Side-chain replacements in an antibody Fv modelled against a staphylococcal SH3 domain-containing protein

The target, an SH3 domain-containing protein from Staphylococcus or possibly one domain of it, has the sequence MQVWKEGPFRIKGNEAGKLQPGTTINYDEVMLQDGHVWVGYDSFEGERLYLPVREWNGVAPPNHGVGYL

The starting binder is an antibody Fv with the sequence VH: QVQLVESGGGVVQPGRSLRLSCAASGFTFSDYVMHWVRQAPGKGLEWVAVIGRSGKWKYYADSVKGRFTISRDNSKNTLYLQMNSLRAEDTAVYYCARRGKPSSGLRRTLEIWGQGTMVTVSS VL: DIQMTQSPSTLSASVGDRVTITCRASQSVNNNLAWYQQKPGKAPKLLIYKASNLQSGVPLRFSGSGSGTEFTLTISSLQPDDFATYYCQQSFSSYTFGQGTKVEIK

Co-folded model of the target and the binder:
Amino acid sequence: MQVWKEGPFRIKGNEAGKLQPGTTINYDEVMLQDGHVWVGYDSFEGERLYLPVREWNGVAPPNHGVGYL
Amino acid sequence: QVQLVESGGGVVQPGRSLRLSCAASGFTFSDYVMHWVRQAPGKGLEWVAVIGRSGKWKYYADSVKGRFTISRDNSKNTLYLQMNSLRAEDTAVYYCARRGKPSSGLRRTLEIWGQGTMVTVSS
Amino acid sequence: DIQMTQSPSTLSASVGDRVTITCRASQSVNNNLAWYQQKPGKAPKLLIYKASNLQSGVPLRFSGSGSGTEFTLTISSLQPDDFATYYCQQSFSSYTFGQGTKVEIK
């Protein structure tokens, strides 16, 4: 799954690589951008990364949690 | 000392163009996402645009999309805003702002601001 | 587009007063809310991030609370340096500022 490095934007130049299936993340920020729910989290390397997790359905997930891929 | 200094404001007619600069000093400019925010006289703050650390990605408020271009030159520690097809409603003080570092916990807040430069669009 | 509405627009207060400013979002912004202070002729200064976290160097008399759609900035004992305009900002969906609250000397 594609992750993004400097904000919740699917824009060329903002790519930060991909997560493998089965990866878990500890997120602590939730955002709504361009019709999608995004989470923000810190990688093991201390880099701030952003991940779109689902289409917006009117309800945001909790503002922190564990994400499973 | 961390400092942001805007310049290039002035009085211009509607439909004309203007280019703003923001000179950064006292920090590693290329490590930070940068923003422009504006404030019409006597009014509140309005976010305008954001640019990634390398300058490769950009995002705009709907009110300026297609008319304004944010850019940066990391070798000169300078942020730019090219404003085309200016309208009276673009009249404002324009601030550049530095986002907090990703690891700081500040998320996407605007940590450091410049003093602003005035743009007046009138006939 | 998320609209942020502050109240009151202006308040008059004396040194030593407890001051409360409210910010309301048109939809939930979770805890993605910041507060800024702006003095006349100067740039805004970040006070609060994540709804309730004090930025480094900000006096402890400032505090923030709330989540979702209702947020409050409180100054526990107003000082002369605190007469300014205060803005909330959401960063849940794009970026939107409130219209501002001017705190004036009574």

The site combines a strand running from Asp28 to Gln33, further strand residues including Asp42, Gly46 and Arg48, and loops spanning Glu6 to Asn14 and Ala60 to Asn63. Binder residues are marked HC or LC, for heavy or light chain, and numbered sequentially along each chain; unmarked residues belong to the target. Every structure and change in binding described here is predicted, not measured. Each candidate is built on and compared with the current lead, the best design so far.

The first candidate carries HC R53K in CDR-H2. The original arginine packs against Glu6, forms a salt bridge with it and hydrogen-bonds to it through the backbone. The predicted verdict is a gain, and this becomes the current lead. Lysine keeps the packing and hydrogen bond but loses the salt bridge, so the contacts do not explain the improvement.

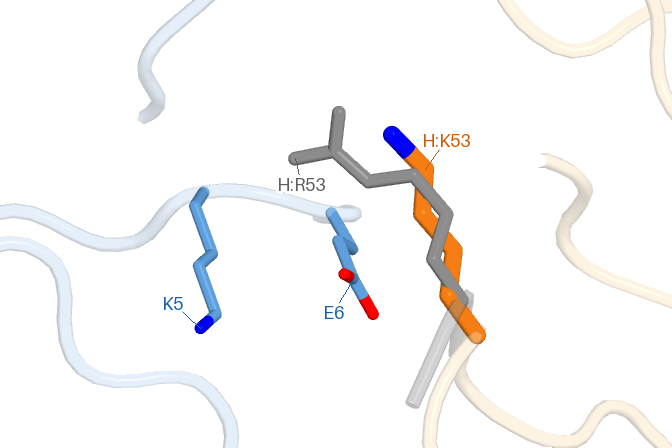
HC R53K beside target Lys5 and Glu6, with the old side chain in gray, the new one in orange and target residues in blue. Dashes in these pictures mark polar contacts in a single prediction; the text counts only contacts that most of the models share.

In HC S103K + LC N30Q, the serine being replaced has no persistent contact, while the asparagine packs against Asn63 and hydrogen-bonds to it. Relative to the current lead, predicted binding improves, and both replacements are carried forward. HC Lys103 forms a salt bridge with Asp42 and rests on Gly46. LC Gln30 still lies against Asn63 but now bonds to the Pro61 backbone. Longer side chains plausibly reach new polar partners, although neither replacement can be credited alone.

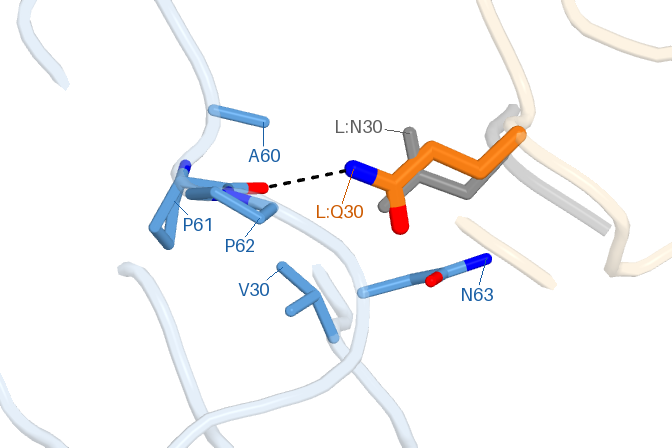
LC N30Q with target Val30 and Ala60 to Asn63.

HC V50L enlarges a valine that only grazes Phe9. This mutant should bind far less avidly than the current lead and is discarded. Leucine does pack against Phe9, but HC Val33 loses its contact with Glu6, and LC Asn32 its hydrogen bond to the Val30 backbone. The extra bulk may shift the way both chains sit on the target.

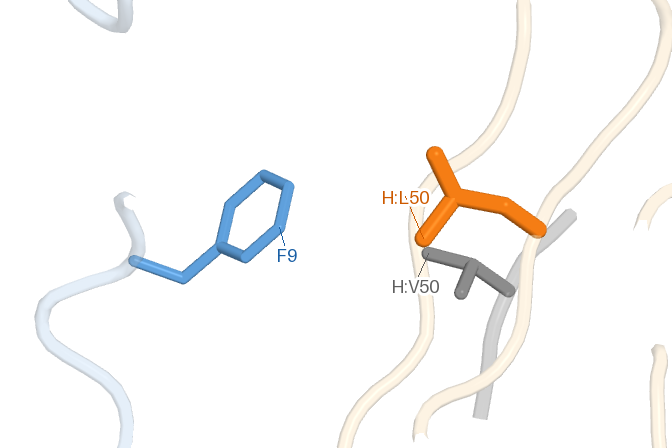
HC V50L beside target Phe9.

HC Y59G + HC R108S alters a tyrosine that packs against Phe9, Gln33 and Asp34, bonding to the latter two, and an arginine that lies on Pro8 and Met31. What follows is a severe predicted impairment, and the pair is dropped. No reliable bound arrangement emerges. Removing two large contact surfaces is a likely cause, but their shares cannot be separated.

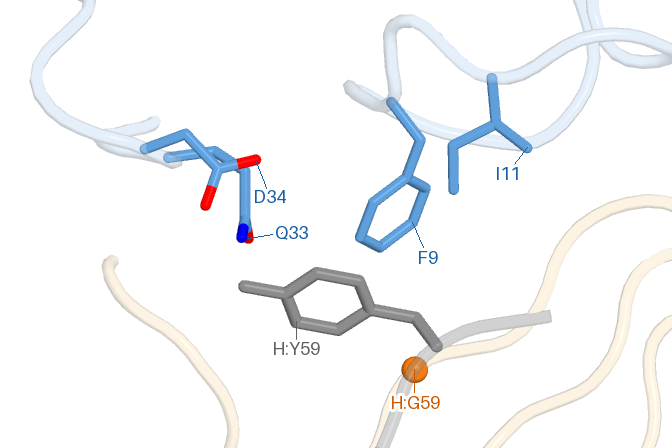
HC Y59G with target Phe9, Ile11, Gln33 and Asp34.

HC V33Y + HC W57N + LC F92Y involves three loops. HC Val33 touches Glu6. HC Trp57 covers Glu6, Phe9, Ile11, Gly13 and Asn14, with hydrogen bonds to Glu6 and Asn14. LC Phe92 packs against Val30, Met31, Leu32 and Ala60, and its backbone bonds to that of Leu32. Together the replacements greatly reduce predicted binding, and none is kept. The binder cannot be placed with confidence. Asparagine is unlikely to cover the same surface as tryptophan, though either new tyrosine might also crowd the site.

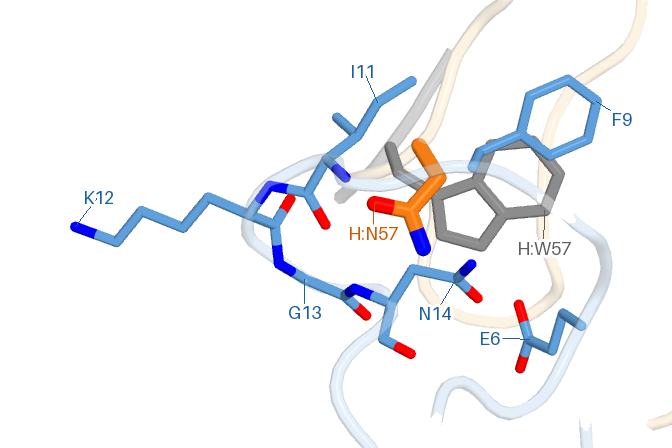
HC W57N, overlaid on the earlier design's pose, with target Glu6, Phe9 and Ile11 to Asn14.

HC K53W + HC K103R + LC F92Y replaces the lysine on Glu6, the lysine paired with Asp42 and the phenylalanine on the Val30 to Leu32 strand. Predicted binding trails far behind that of the current lead, which stands. The position of the Fv is again uncertain. LC Tyr92 is shared with the previous candidate, and its hydroxyl may suit this nonpolar patch poorly, but it is never examined alone.

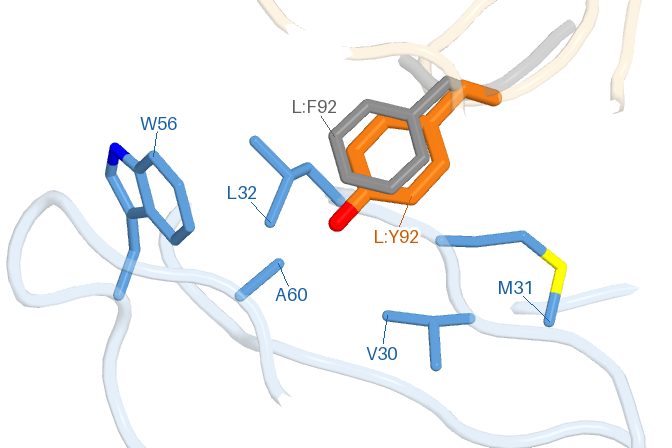
LC F92Y, overlaid on the earlier design's pose, with target Val30 to Leu32, Trp56 and Ala60.

LC F92L changes only the phenylalanine that contacts Val30, Met31, Leu32 and Ala60. The computed verdict is a large loss, so phenylalanine stays. No dependable model of the complex results. Since leucine is also nonpolar, hydrophobicity alone appears insufficient; its shorter, branched shape may fit the strand badly.

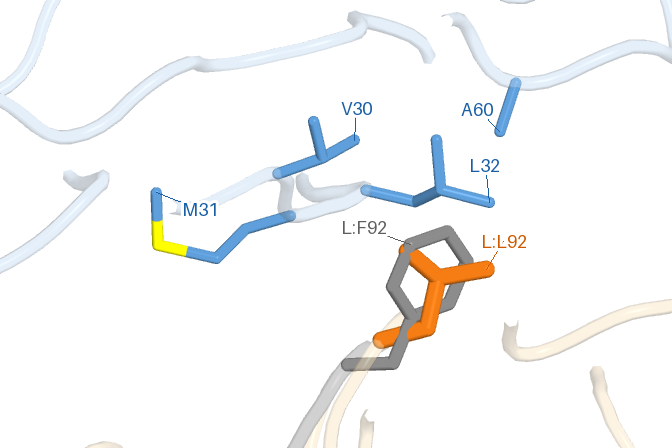
LC F92L with target Val30 to Leu32 and Ala60.

HC W57L + LC S93R exchanges the tryptophan spanning the Glu6 to Asn14 loop and a serine resting on Leu32. Predicted binding deteriorates sharply, and the current lead is unchanged. The variant has no well-defined placement. Leucine lacks both the broad ring and the hydrogen-bond donor of tryptophan, but the bulky new arginine could equally be responsible.

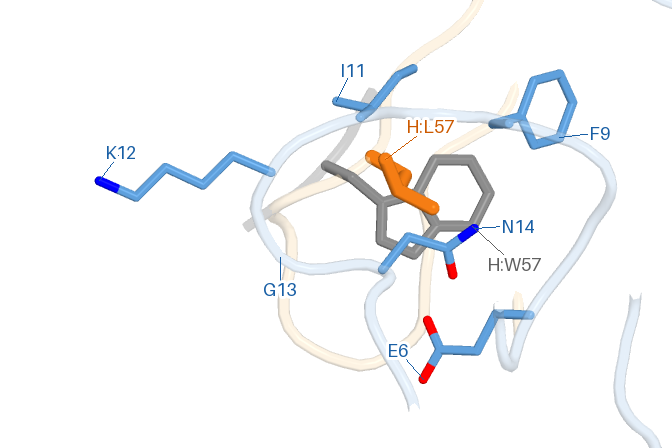
HC W57L, overlaid on the earlier design's pose, with target Glu6, Phe9 and Ile11 to Asn14.

HC R108Y puts a ring in place of the arginine lying on Pro8 and Met31. The mutant is expected to bind much more weakly and is set aside. Tyrosine retains both contacts, yet HC Val33 leaves Glu6 and HC Arg107 loses its bond to the Asp28 backbone. Arginine's flexibility, or its positive charge near acidic Glu29, may matter beyond simple packing.

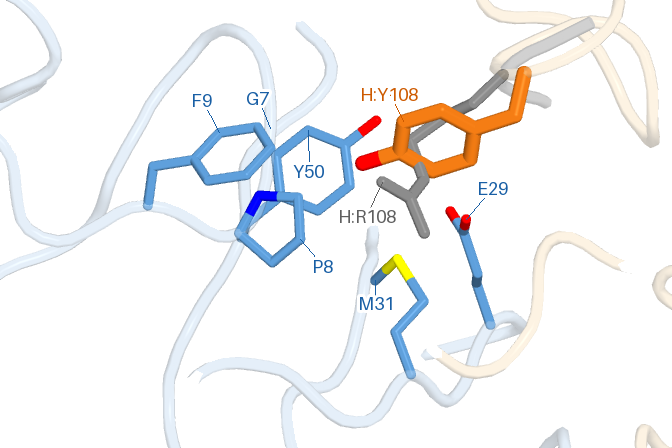
HC R108Y with target Gly7 to Phe9, Glu29, Met31 and Tyr50.

HC K56E + LC F92M + LC S94M replaces a lysine that brushes Lys12 and Gly13, the phenylalanine on the strand, and a serine in marginal contact with Leu32 and Gln33. The predicted consequence is enhanced binding, and all three enter the current lead. HC Glu56 packs against Gly13, and its reversed charge may relieve repulsion from Lys12. LC Met92 keeps Val30, Leu32 and the backbone bond while giving up Met31 and Ala60; its unbranched chain perhaps adapts where leucine cannot. LC Met94 remains peripheral, and HC Tyr59 stops packing against Gln33 and Asp34 but still bonds to them. The gain cannot be assigned to one replacement.

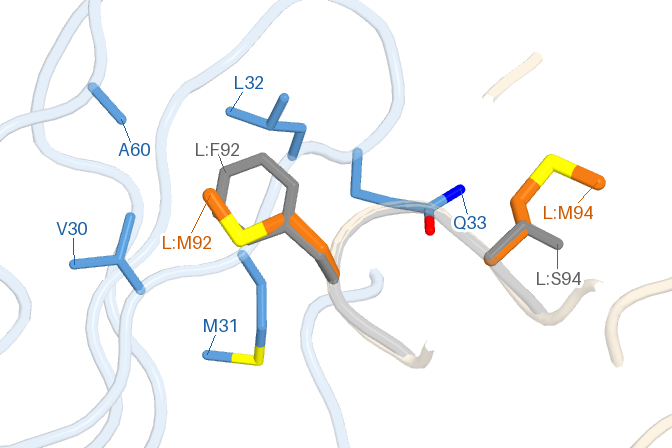
LC F92M + LC S94M with target Val30 to Gln33 and Ala60.

HC Y59T shortens the tyrosine that rests on Phe9 and hydrogen-bonds to Gln33 and Asp34. This greatly reduces predicted binding and is not adopted. Threonine still packs against Phe9, and LC Gln30 gains a contact with Val30, but both hydrogen bonds disappear. The hydroxyl probably needs the length of the ring to reach its partners.

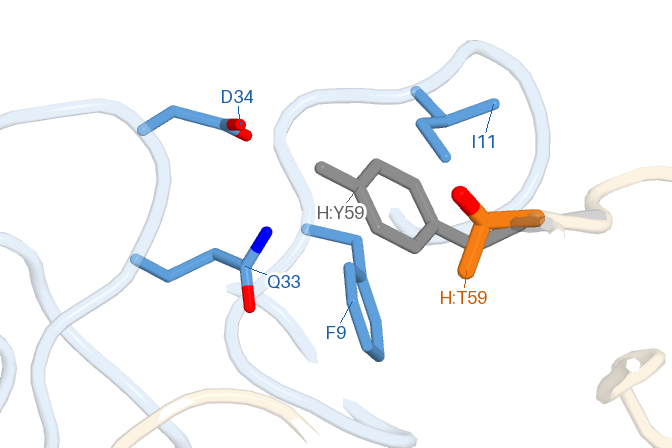
HC Y59T with target Phe9, Ile11, Gln33 and Asp34.

HC G52R + LC N31S changes two residues in only faint contact, with Glu6 and Asn63 respectively. Modelled binding falls far short of the current lead, and the pair is rejected. No trustworthy pose is found. Despite the acidic neighbor, there may be no room for arginine where glycine sits, although the serine's effect is unknown.

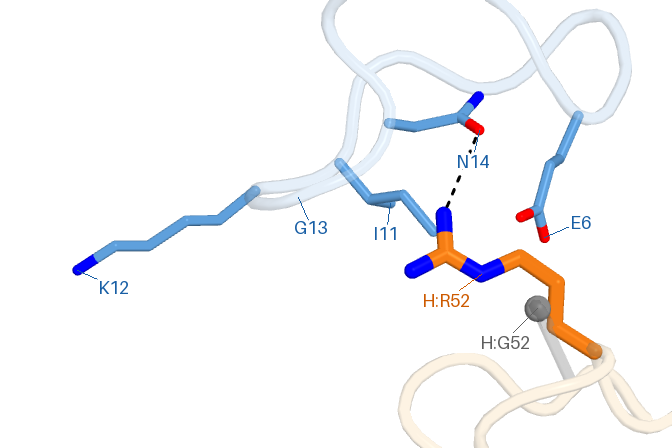
HC G52R with target Glu6 and Ile11 to Asn14.

HC Y59D returns to the tyrosine linking Phe9, Gln33 and Asp34. The predicted verdict is a heavy loss, and tyrosine is retained. Aspartate scarcely reaches Phe9 or Gln33 and makes neither hydrogen bond. Like threonine, it is probably too short, and its charge may also be unwelcome near Asp34.

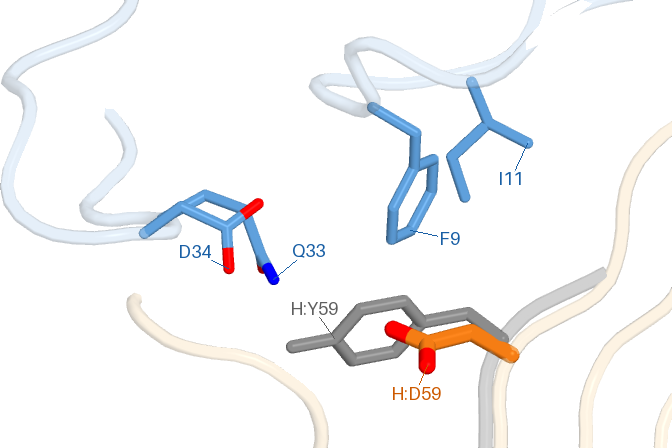
HC Y59D with target Phe9, Ile11, Gln33 and Asp34.

HC K53R + HC E56N + LC Q30N restores two starting residues and neutralizes the glutamate. The outgoing residues contact Glu6, Gly13, and Pro61 and Asn63, respectively. Predicted binding deteriorates greatly, so the current lead remains. HC Arg53 forms salt bridges with Glu6 and Glu47, and LC Asn30 bonds to both the Pro61 backbone and Asn63, while HC Asn56 merely skims Lys12 and Gly13. The added polar contacts do not account for the loss, though its direction agrees with the earlier preference for HC Lys53.

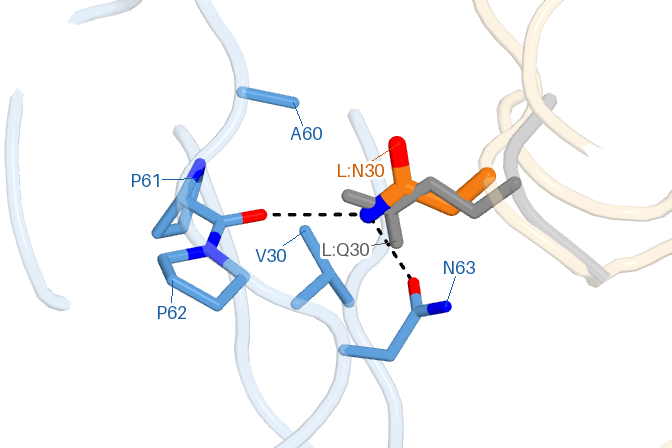
LC Q30N with target Val30 and Ala60 to Asn63.

HC R108I + LC Q30F + LC S93I makes three polar positions hydrophobic. The arginine lies on Pro8 and Met31 and now pairs with Glu29, the glutamine bonds to the Pro61 backbone and touches Asn63, and the serine bonds to the Leu32 backbone. The mutant should bind far less avidly and is not retained. Its placement is unresolved. The new side chains can make none of those polar interactions, a plausible collective cause.

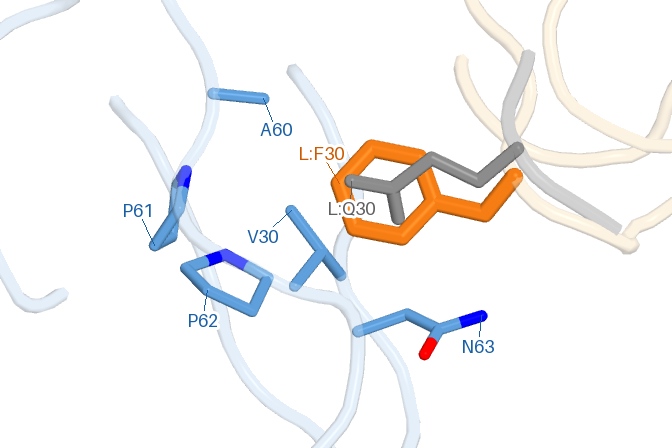
LC Q30F, overlaid on the earlier design's pose, with target Val30 and Ala60 to Asn63.

The best design overall carries HC R53K + HC K56E + HC S103K + LC N30Q + LC F92M + LC S94M. It is predicted to bind far better than the start, through a confidently modelled interface. Its sequence is VH: QVQLVESGGGVVQPGRSLRLSCAASGFTFSDYVMHWVRQAPGKGLEWVAVIGKSGEWKYYADSVKGRFTISRDNSKNTLYLQMNSLRAEDTAVYYCARRGKPKSGLRRTLEIWGQGTMVTVSS VL: DIQMTQSPSTLSASVGDRVTITCRASQSVQNNLAWYQQKPGKAPKLLIYKASNLQSGVPLRFSGSGSGTEFTLTISSLQPDDFATYYCQQSMSMYTFGQGTKVEIK

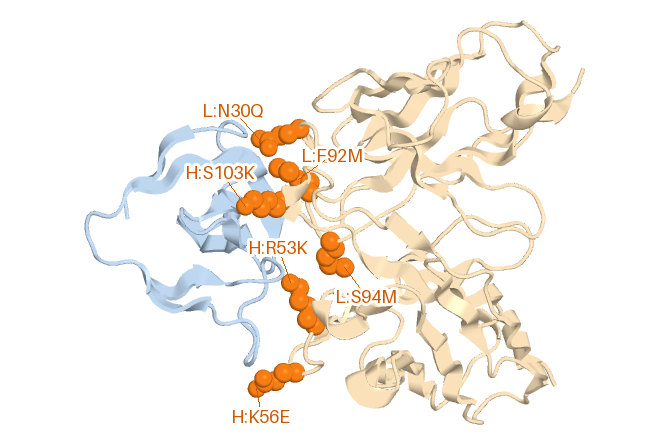
The final complex, with the target in pale blue, the binder in pale orange and side chains that differ from the start as orange spheres.

The predictions favor a binder that holds both the Glu6 to Asn14 loop and the Asp28 to Gln33 strand. On the loop they favor HC Tyr59, long enough to link Phe9 with Gln33 and Asp34, and lysine over arginine at HC 53. The broad ring of HC Trp57 also appears important, though it is only ever replaced alongside other residues. HC Arg108 suits the mixed surface of Pro8, Met31 and Glu29. Along the strand, methionine or phenylalanine fits at LC 92, amid hydrogen bonds to the target backbone from that residue, LC Asn32, LC Ser93 and HC Arg107.

At the rim, evidence from combined replacements supports HC Glu56 by Gly13, LC Gln30 by Pro61 and HC Lys103, which in the final model bonds to the Gly46 backbone in place of Asp42. The predictions argue against leucine at HC 50 or LC 92, short side chains at HC 59, tyrosine at HC 108 and, less certainly, bulk at HC 52 or hydrophobic replacement of the polar contacts. They also caution against assuming that an extra salt bridge or packing contact will strengthen binding.